# Designing a minibinder for a Mesorhizobium Orf3-like protein

The target was a plasmid pRiA4b Orf3-like domain-containing protein from Mesorhizobium, possibly just one domain of it: MTEPATLIFRASLRARLYRDIEVSSSSTLADLAEAICAAFGFDMDHTYGFYSKLTGKLFDSPQRFELFADIAGGGFRSVKGTRVTTAFQKVGSAMTFLYDYGDEWRFRAEVIGTGQALPEANYPRIVGKIGRAPPQCPDIDDE

The starting design was an 87-residue helical minibinder: MSEEEEIKEIKEKAEKLIKSIKKTAEKEGKSEKEVIIELGGEGAFYALIEILFQIYLLLLGKKSKKQLERTEKRLEKFIEKFEKFLQ

The site on the target consisted largely of loops, rich in acidic residues such as D45, D100, D103 and E104. Alongside these lay H46, T47 and the aromatic rings of F59, F68 and Y101.

Every structure and every effect of an edit described here was computed, with nothing measured. A script chose the edits, and each candidate was compared with the working design, the best one up to that point.

## Helices 3 and 4 of the binder

The first candidate changed Y to I at position 46, in helix 3, and the predicted outcome for engagement of the target was a loss. Neither it nor the starting design could be placed reliably on the target, so there were no contacts to explain the difference.

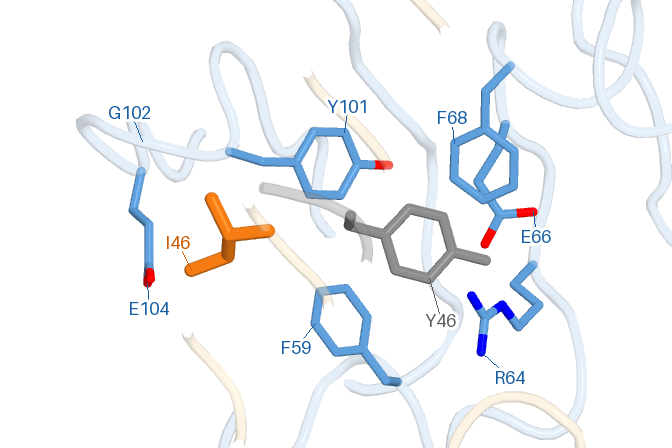
Y to I at binder position 46 near target F59, R64, E66 and Y101, with the old side chain gray, the new one orange and target residues blue. Throughout, dashed lines are the polar contacts of just the one model drawn; the discussion ignores those that don't recur across predictions.

When E to P at position 50 was modeled, the complex was destabilized. The placement remained uncertain, though proline lacks a backbone NH and may have disturbed helix 3.

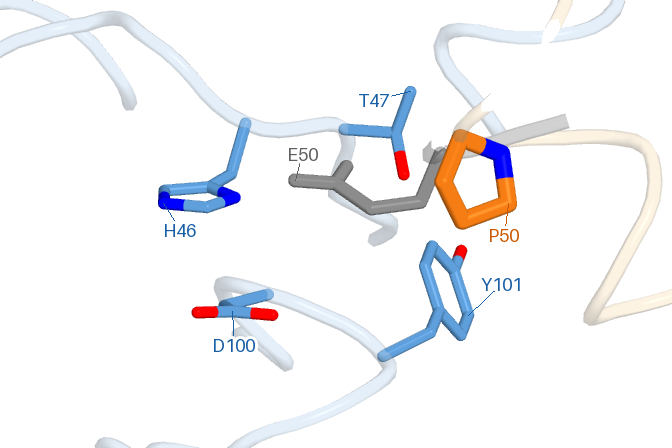
E to P at binder position 50, with target H46, T47, D100 and Y101.

Changing R to E at position 74, in helix 4, weakened predicted binding. Again there was no dependable binding mode from which to read a cause.

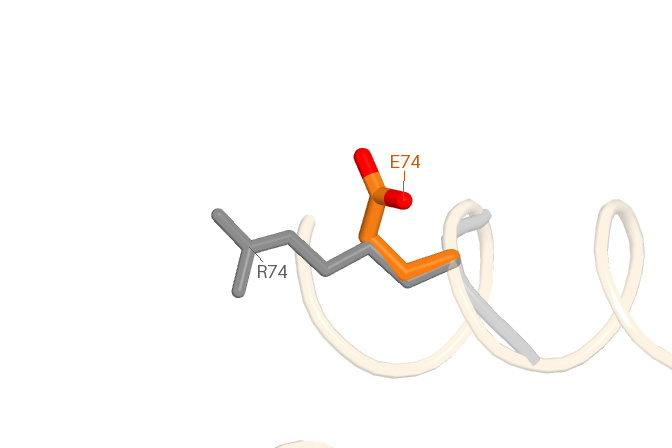
R to E at binder position 74, with the old binder laid onto the new pose and no target residue near enough to draw.

Changing E to D at position 50 probably left the binder holding the target more tightly, and this became the working design. A well-defined complex appeared, in which D50 rested against target H46 and hydrogen-bonded to H46 and T47, including the T47 backbone. Aspartate is one carbon shorter than glutamate, which seemingly put its carboxylate at the right distance for these partners, despite the like charge of target D100 nearby.

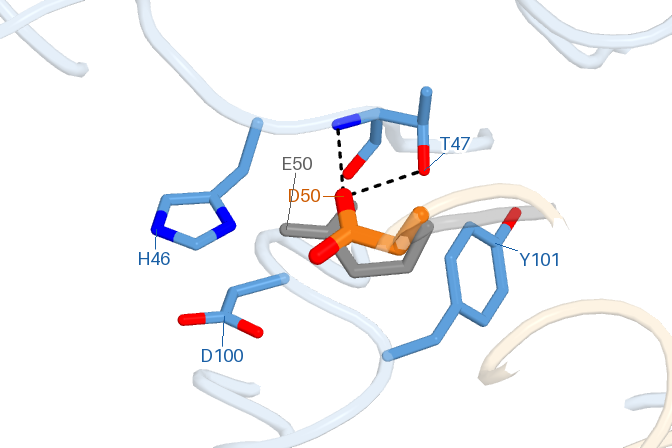
E to D at binder position 50, with target H46, T47, D100 and Y101.

## Position 70 and the acidic surface

For R to K at position 70, in helix 4, the computed outcome was a loss. R70 had formed a salt bridge with target D103 and lain against C137, whereas the lysine candidate had no reliable placement. Positive charge alone was evidently insufficient, perhaps because arginine reaches farther and offers more hydrogen-bond donors.

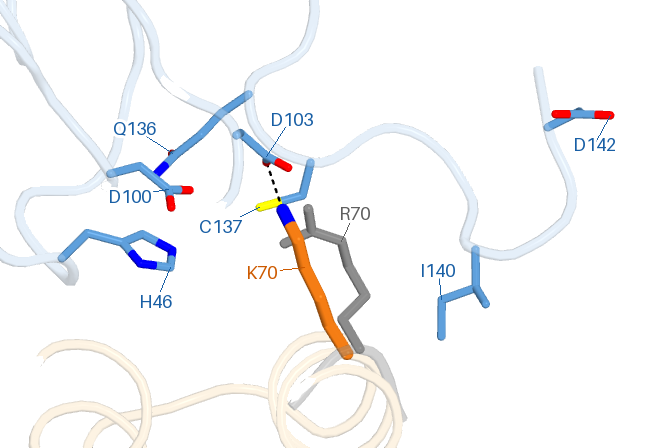
R to K at binder position 70, with target residues including D103, C137 and I140.

With R to I at position 70, the modeled complex was greatly destabilized. It too lost its defined arrangement. Short, branched and uncharged, isoleucine presumably could supply neither the reach nor the salt bridge to target D103.

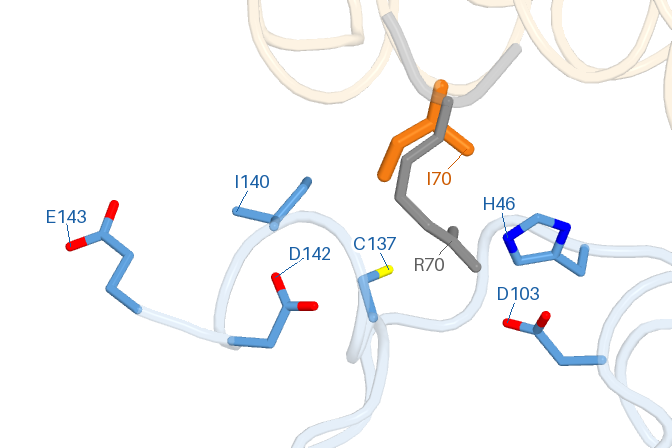
R to I at binder position 70, with target residues including D103, C137 and I140.

## Around target H46 and Y101

Changing A to E at position 47, in helix 3, sharply weakened predicted binding. The alanine had only grazed target Y101, and with glutamate the binder no longer docked convincingly. A carboxylate was probably unwelcome beside an aromatic ring in an already acidic loop.

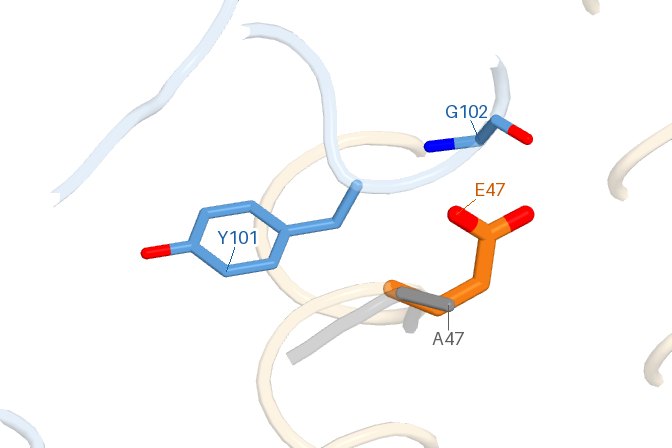
A to E at binder position 47, with target Y101 and G102.

Changing F to Q at position 53, also in helix 3, likely left the binder holding on far less tightly. The phenyl ring had covered target D45, H46 and T47, while the glutamine candidate found no dependable position. Even this polar loop seemed to need a broad, nonpolar surface against it.

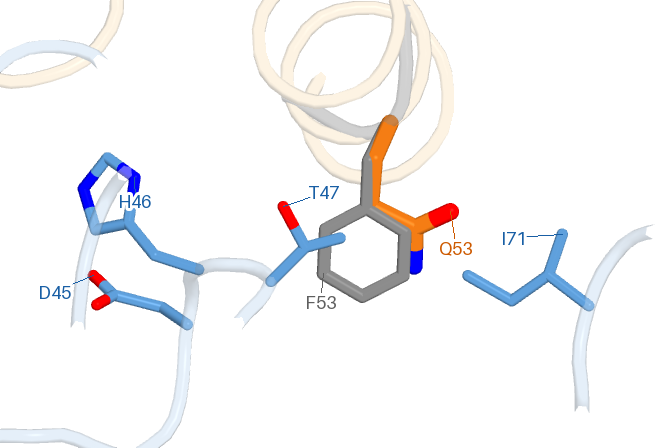
F to Q at binder position 53, with the variant laid onto the earlier design's pose beside target D45, H46, T47 and I71.

R to E at position 74, now tried with D50 present, made essentially no difference to predicted engagement, and R74 was retained. Its salt bridges with target D100 and D103 gave way to like-charge neighbors and a hydrogen bond to H46. Binder F45 and F53 also lost some packing. New contacts may have compensated: binder K66 and R70 paired with target D141 and D43, and binder A47 settled against Y101.

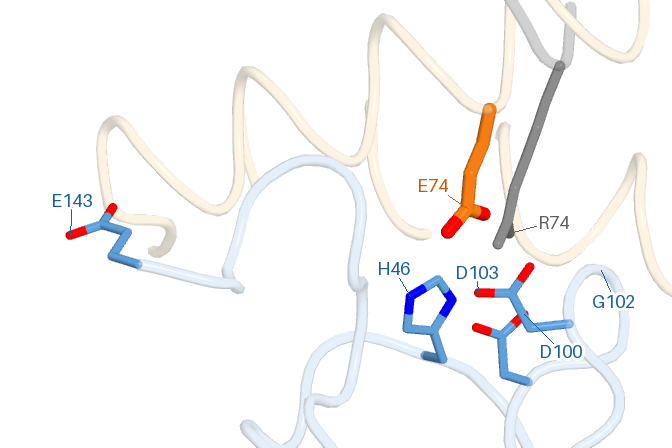
R to E at binder position 74, with target residues including H46, D100 and D103.

## The start of helix 3

When G to R at position 43 was modeled, the complex was stabilized, and the edit joined the working design. Glycine had only brushed target F59, while arginine lay along E104 and formed a salt bridge with it, although target R106 was close. Binder F45 and Y46 traded packing on target F68 for A72, whose backbone gained a hydrogen bond from binder K33. The benefit could have come from added surface, this resettling, or replacing glycine with a residue better suited to a helix.

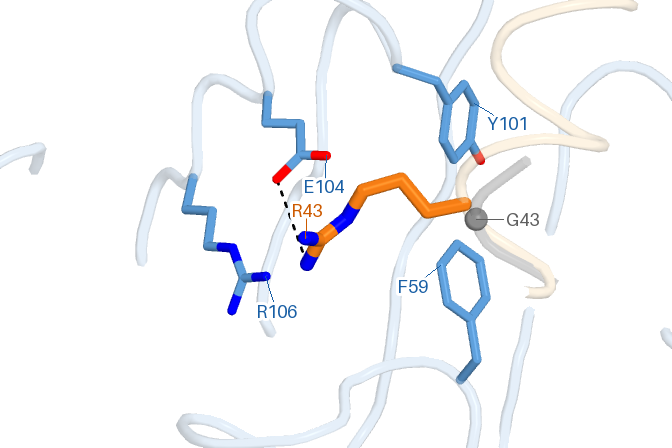
G to R at binder position 43, with target F59, Y101, E104 and R106.

Changing A to L at position 47 strengthened predicted binding and was also carried forward. Leucine packed against target Y101, which alanine had hardly reached. Binder R43 gained hydrogen bonds to the backbone of target Y101 and G102, while binder Y46 lost its bond to E66. Given the glutamate result, the position appeared to favor extra bulk that was nonpolar.

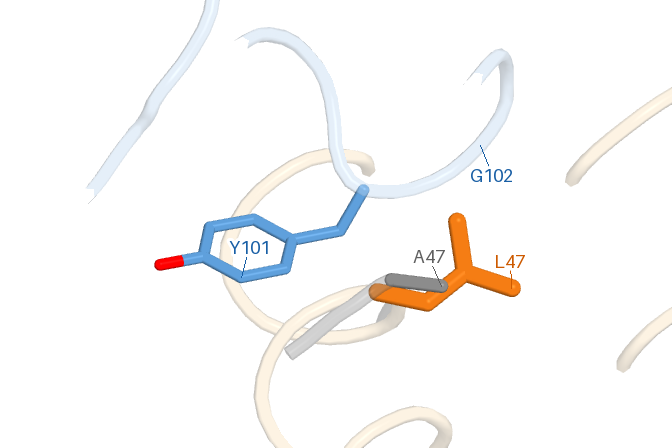
A to L at binder position 47, with target Y101 and G102.

Changing E to W at position 42 probably loosened the binder's grip. Glutamate had contacted target F59 and formed a salt bridge with R64. Tryptophan touched F59, R64 and G74 but could not pair charges. Its bulk may also have displaced its neighbors, since binder Y46 left F59 and binder R43 moved onto it, giving up its hydrogen bonds to the target backbone.

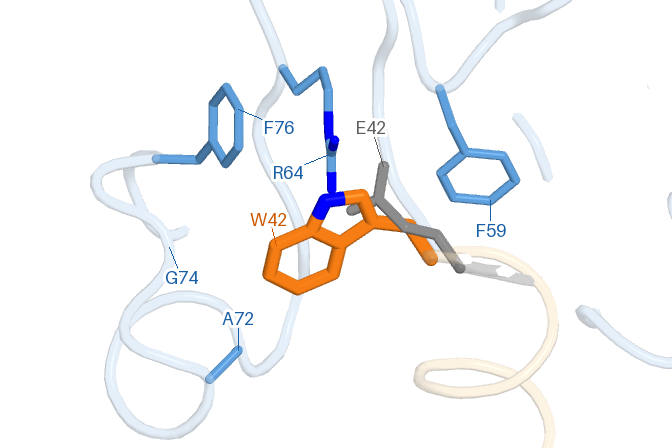
E to W at binder position 42, with target residues including F59, R64 and G74.

## The middle of helix 3 and neighboring helix 2

For F to K at position 53, the predicted outcome was a large loss. Phenylalanine had packed against target D45, H46, T47 and F68, but lysine only skimmed D45, H46 and L67. Binder R43, Y46 and R70 lost contacts too. As with glutamine, a flexible polar chain seemed a poor substitute for the ring, even with a charge opposite to that of D45.

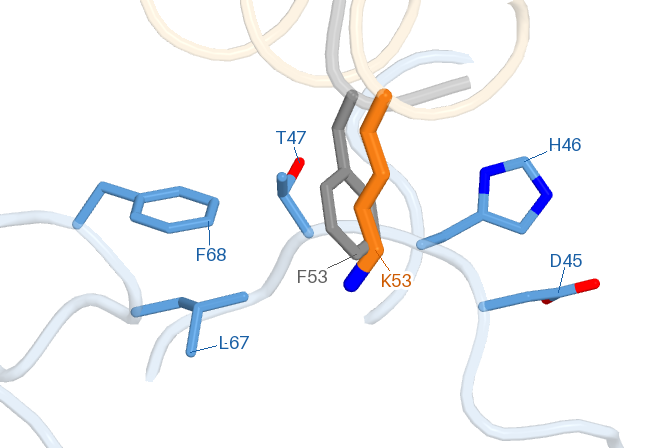
F to K at binder position 53, with target D45, H46, T47, L67 and F68.

When I to V at position 37 was modeled, the complex was essentially unaffected, and I37 stayed. Neither side chain at this helix 2 position made lasting contact with the target, so removing a carbon likely mattered little.

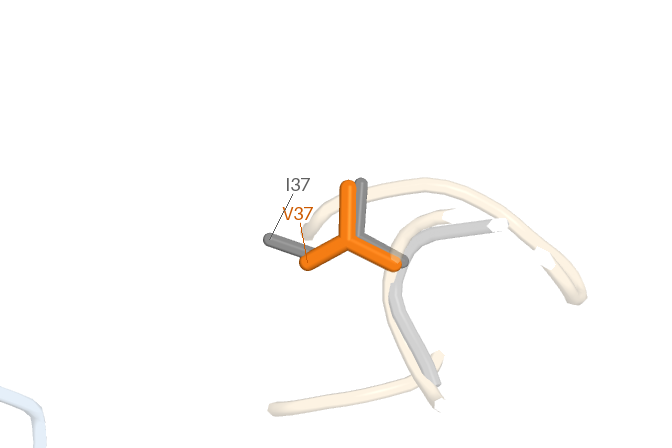
I to V at binder position 37, with no target residue near enough to draw.

Changing D to S at position 50 greatly weakened predicted binding. Serine still touched target T47 but made none of aspartate's hydrogen bonds to H46 and T47. Binder L47 and F53 lost packing, and binder R70 lost a salt bridge with target D139, although binder Y46 regained its bond to E66. Those hydrogen bonds from D50 were apparently worth much more than relief from repulsion by target D100.

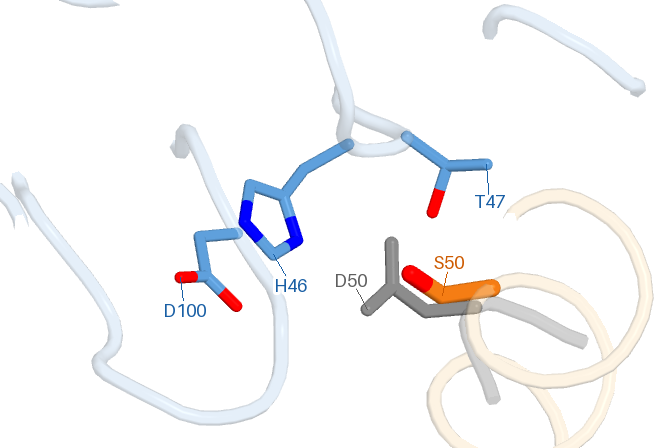
D to S at binder position 50, with target H46, T47 and D100.

## Charged residues facing D103 and E104

Changing R to E at position 43 probably left the binder holding about as tightly, so R43 remained. Glutamate packed on target F59, giving up the E104 salt bridge and the backbone bonds to Y101 and G102. Binder L47 lost its packing on Y101, while binder Y46 bonded to E66. Since either charge served, the earlier gain over glycine may have owed more to having a long, helix-friendly side chain.

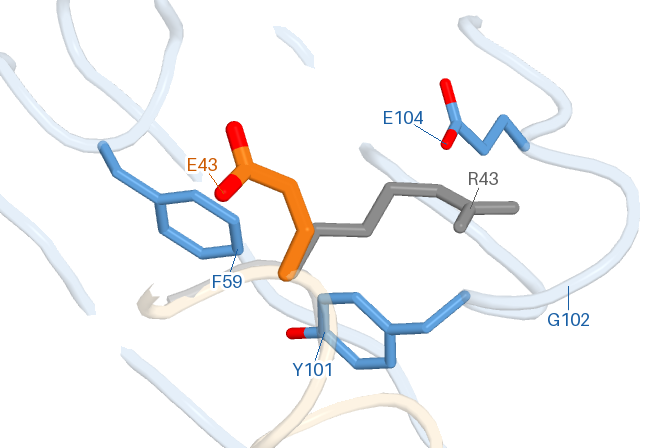
R to E at binder position 43, with target F59, Y101, G102 and E104.

For R to M at position 70, the computed outcome was a loss. Arginine had formed salt bridges with target D103 and D139 while lying against C137 and I140. Methionine packed on I140 and H46 but offered no charge, and binder Q54 and K63 lost polar contacts with target H46 and D45. Together with lysine and isoleucine, this suggested that the position needed both length and arginine's charged head.

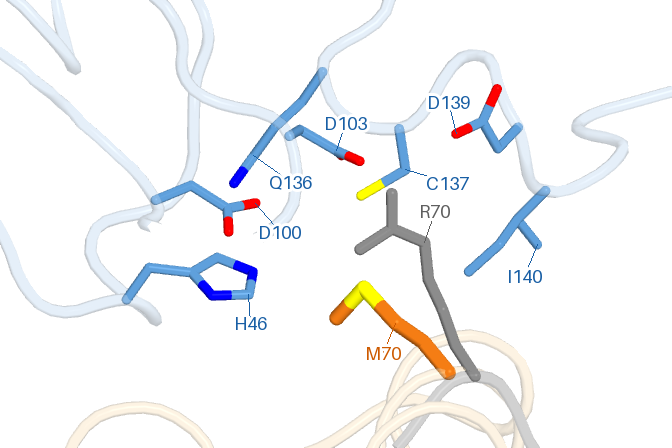
R to M at binder position 70, with target residues including H46, D103, D139 and I140.

## What the predictions favor

The best design carried E to D at position 50, G to R at position 43 and A to L at position 47. It had a confidently modeled interface and was predicted to bind far better than the start.

Its sequence was: MSEEEEIKEIKEKAEKLIKSIKKTAEKEGKSEKEVIIELGGERAFYLLIDILFQIYLLLLGKKSKKQLERTEKRLEKFIEKFEKFLQ

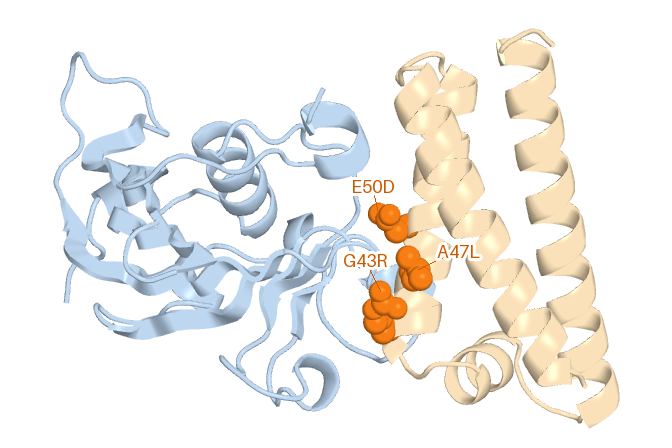
The whole final complex, with the target pale blue, the binder pale orange and side chains that differ from the start as orange spheres.

The predictions favored a binder anchored on the target's D45–T47 loop, with aspartate at position 50 supplying hydrogen bonds and phenylalanine at 53 supplying a broad nonpolar surface. Arginine at 70 suited the acidic target residues D103 and D139. Around that core, they favored leucine at 47 against target Y101, glutamate at 42 opposite target R64, and a long side chain of either charge at 43. Binder Y46 packed among target F59, E66, A72 and Y101, though it was tested only before a reliable complex emerged. Position 37 tolerated valine, and position 74 tolerated charge reversal once D50 was present.

The choices to avoid, by these predictions, were glutamate, serine or proline at 50, flexible polar residues at 53, an acid at 47, tryptophan at 42, and lysine, isoleucine or methionine at 70. Although the site was acidic, the modeled interface depended on side-chain length and shape as well as charge.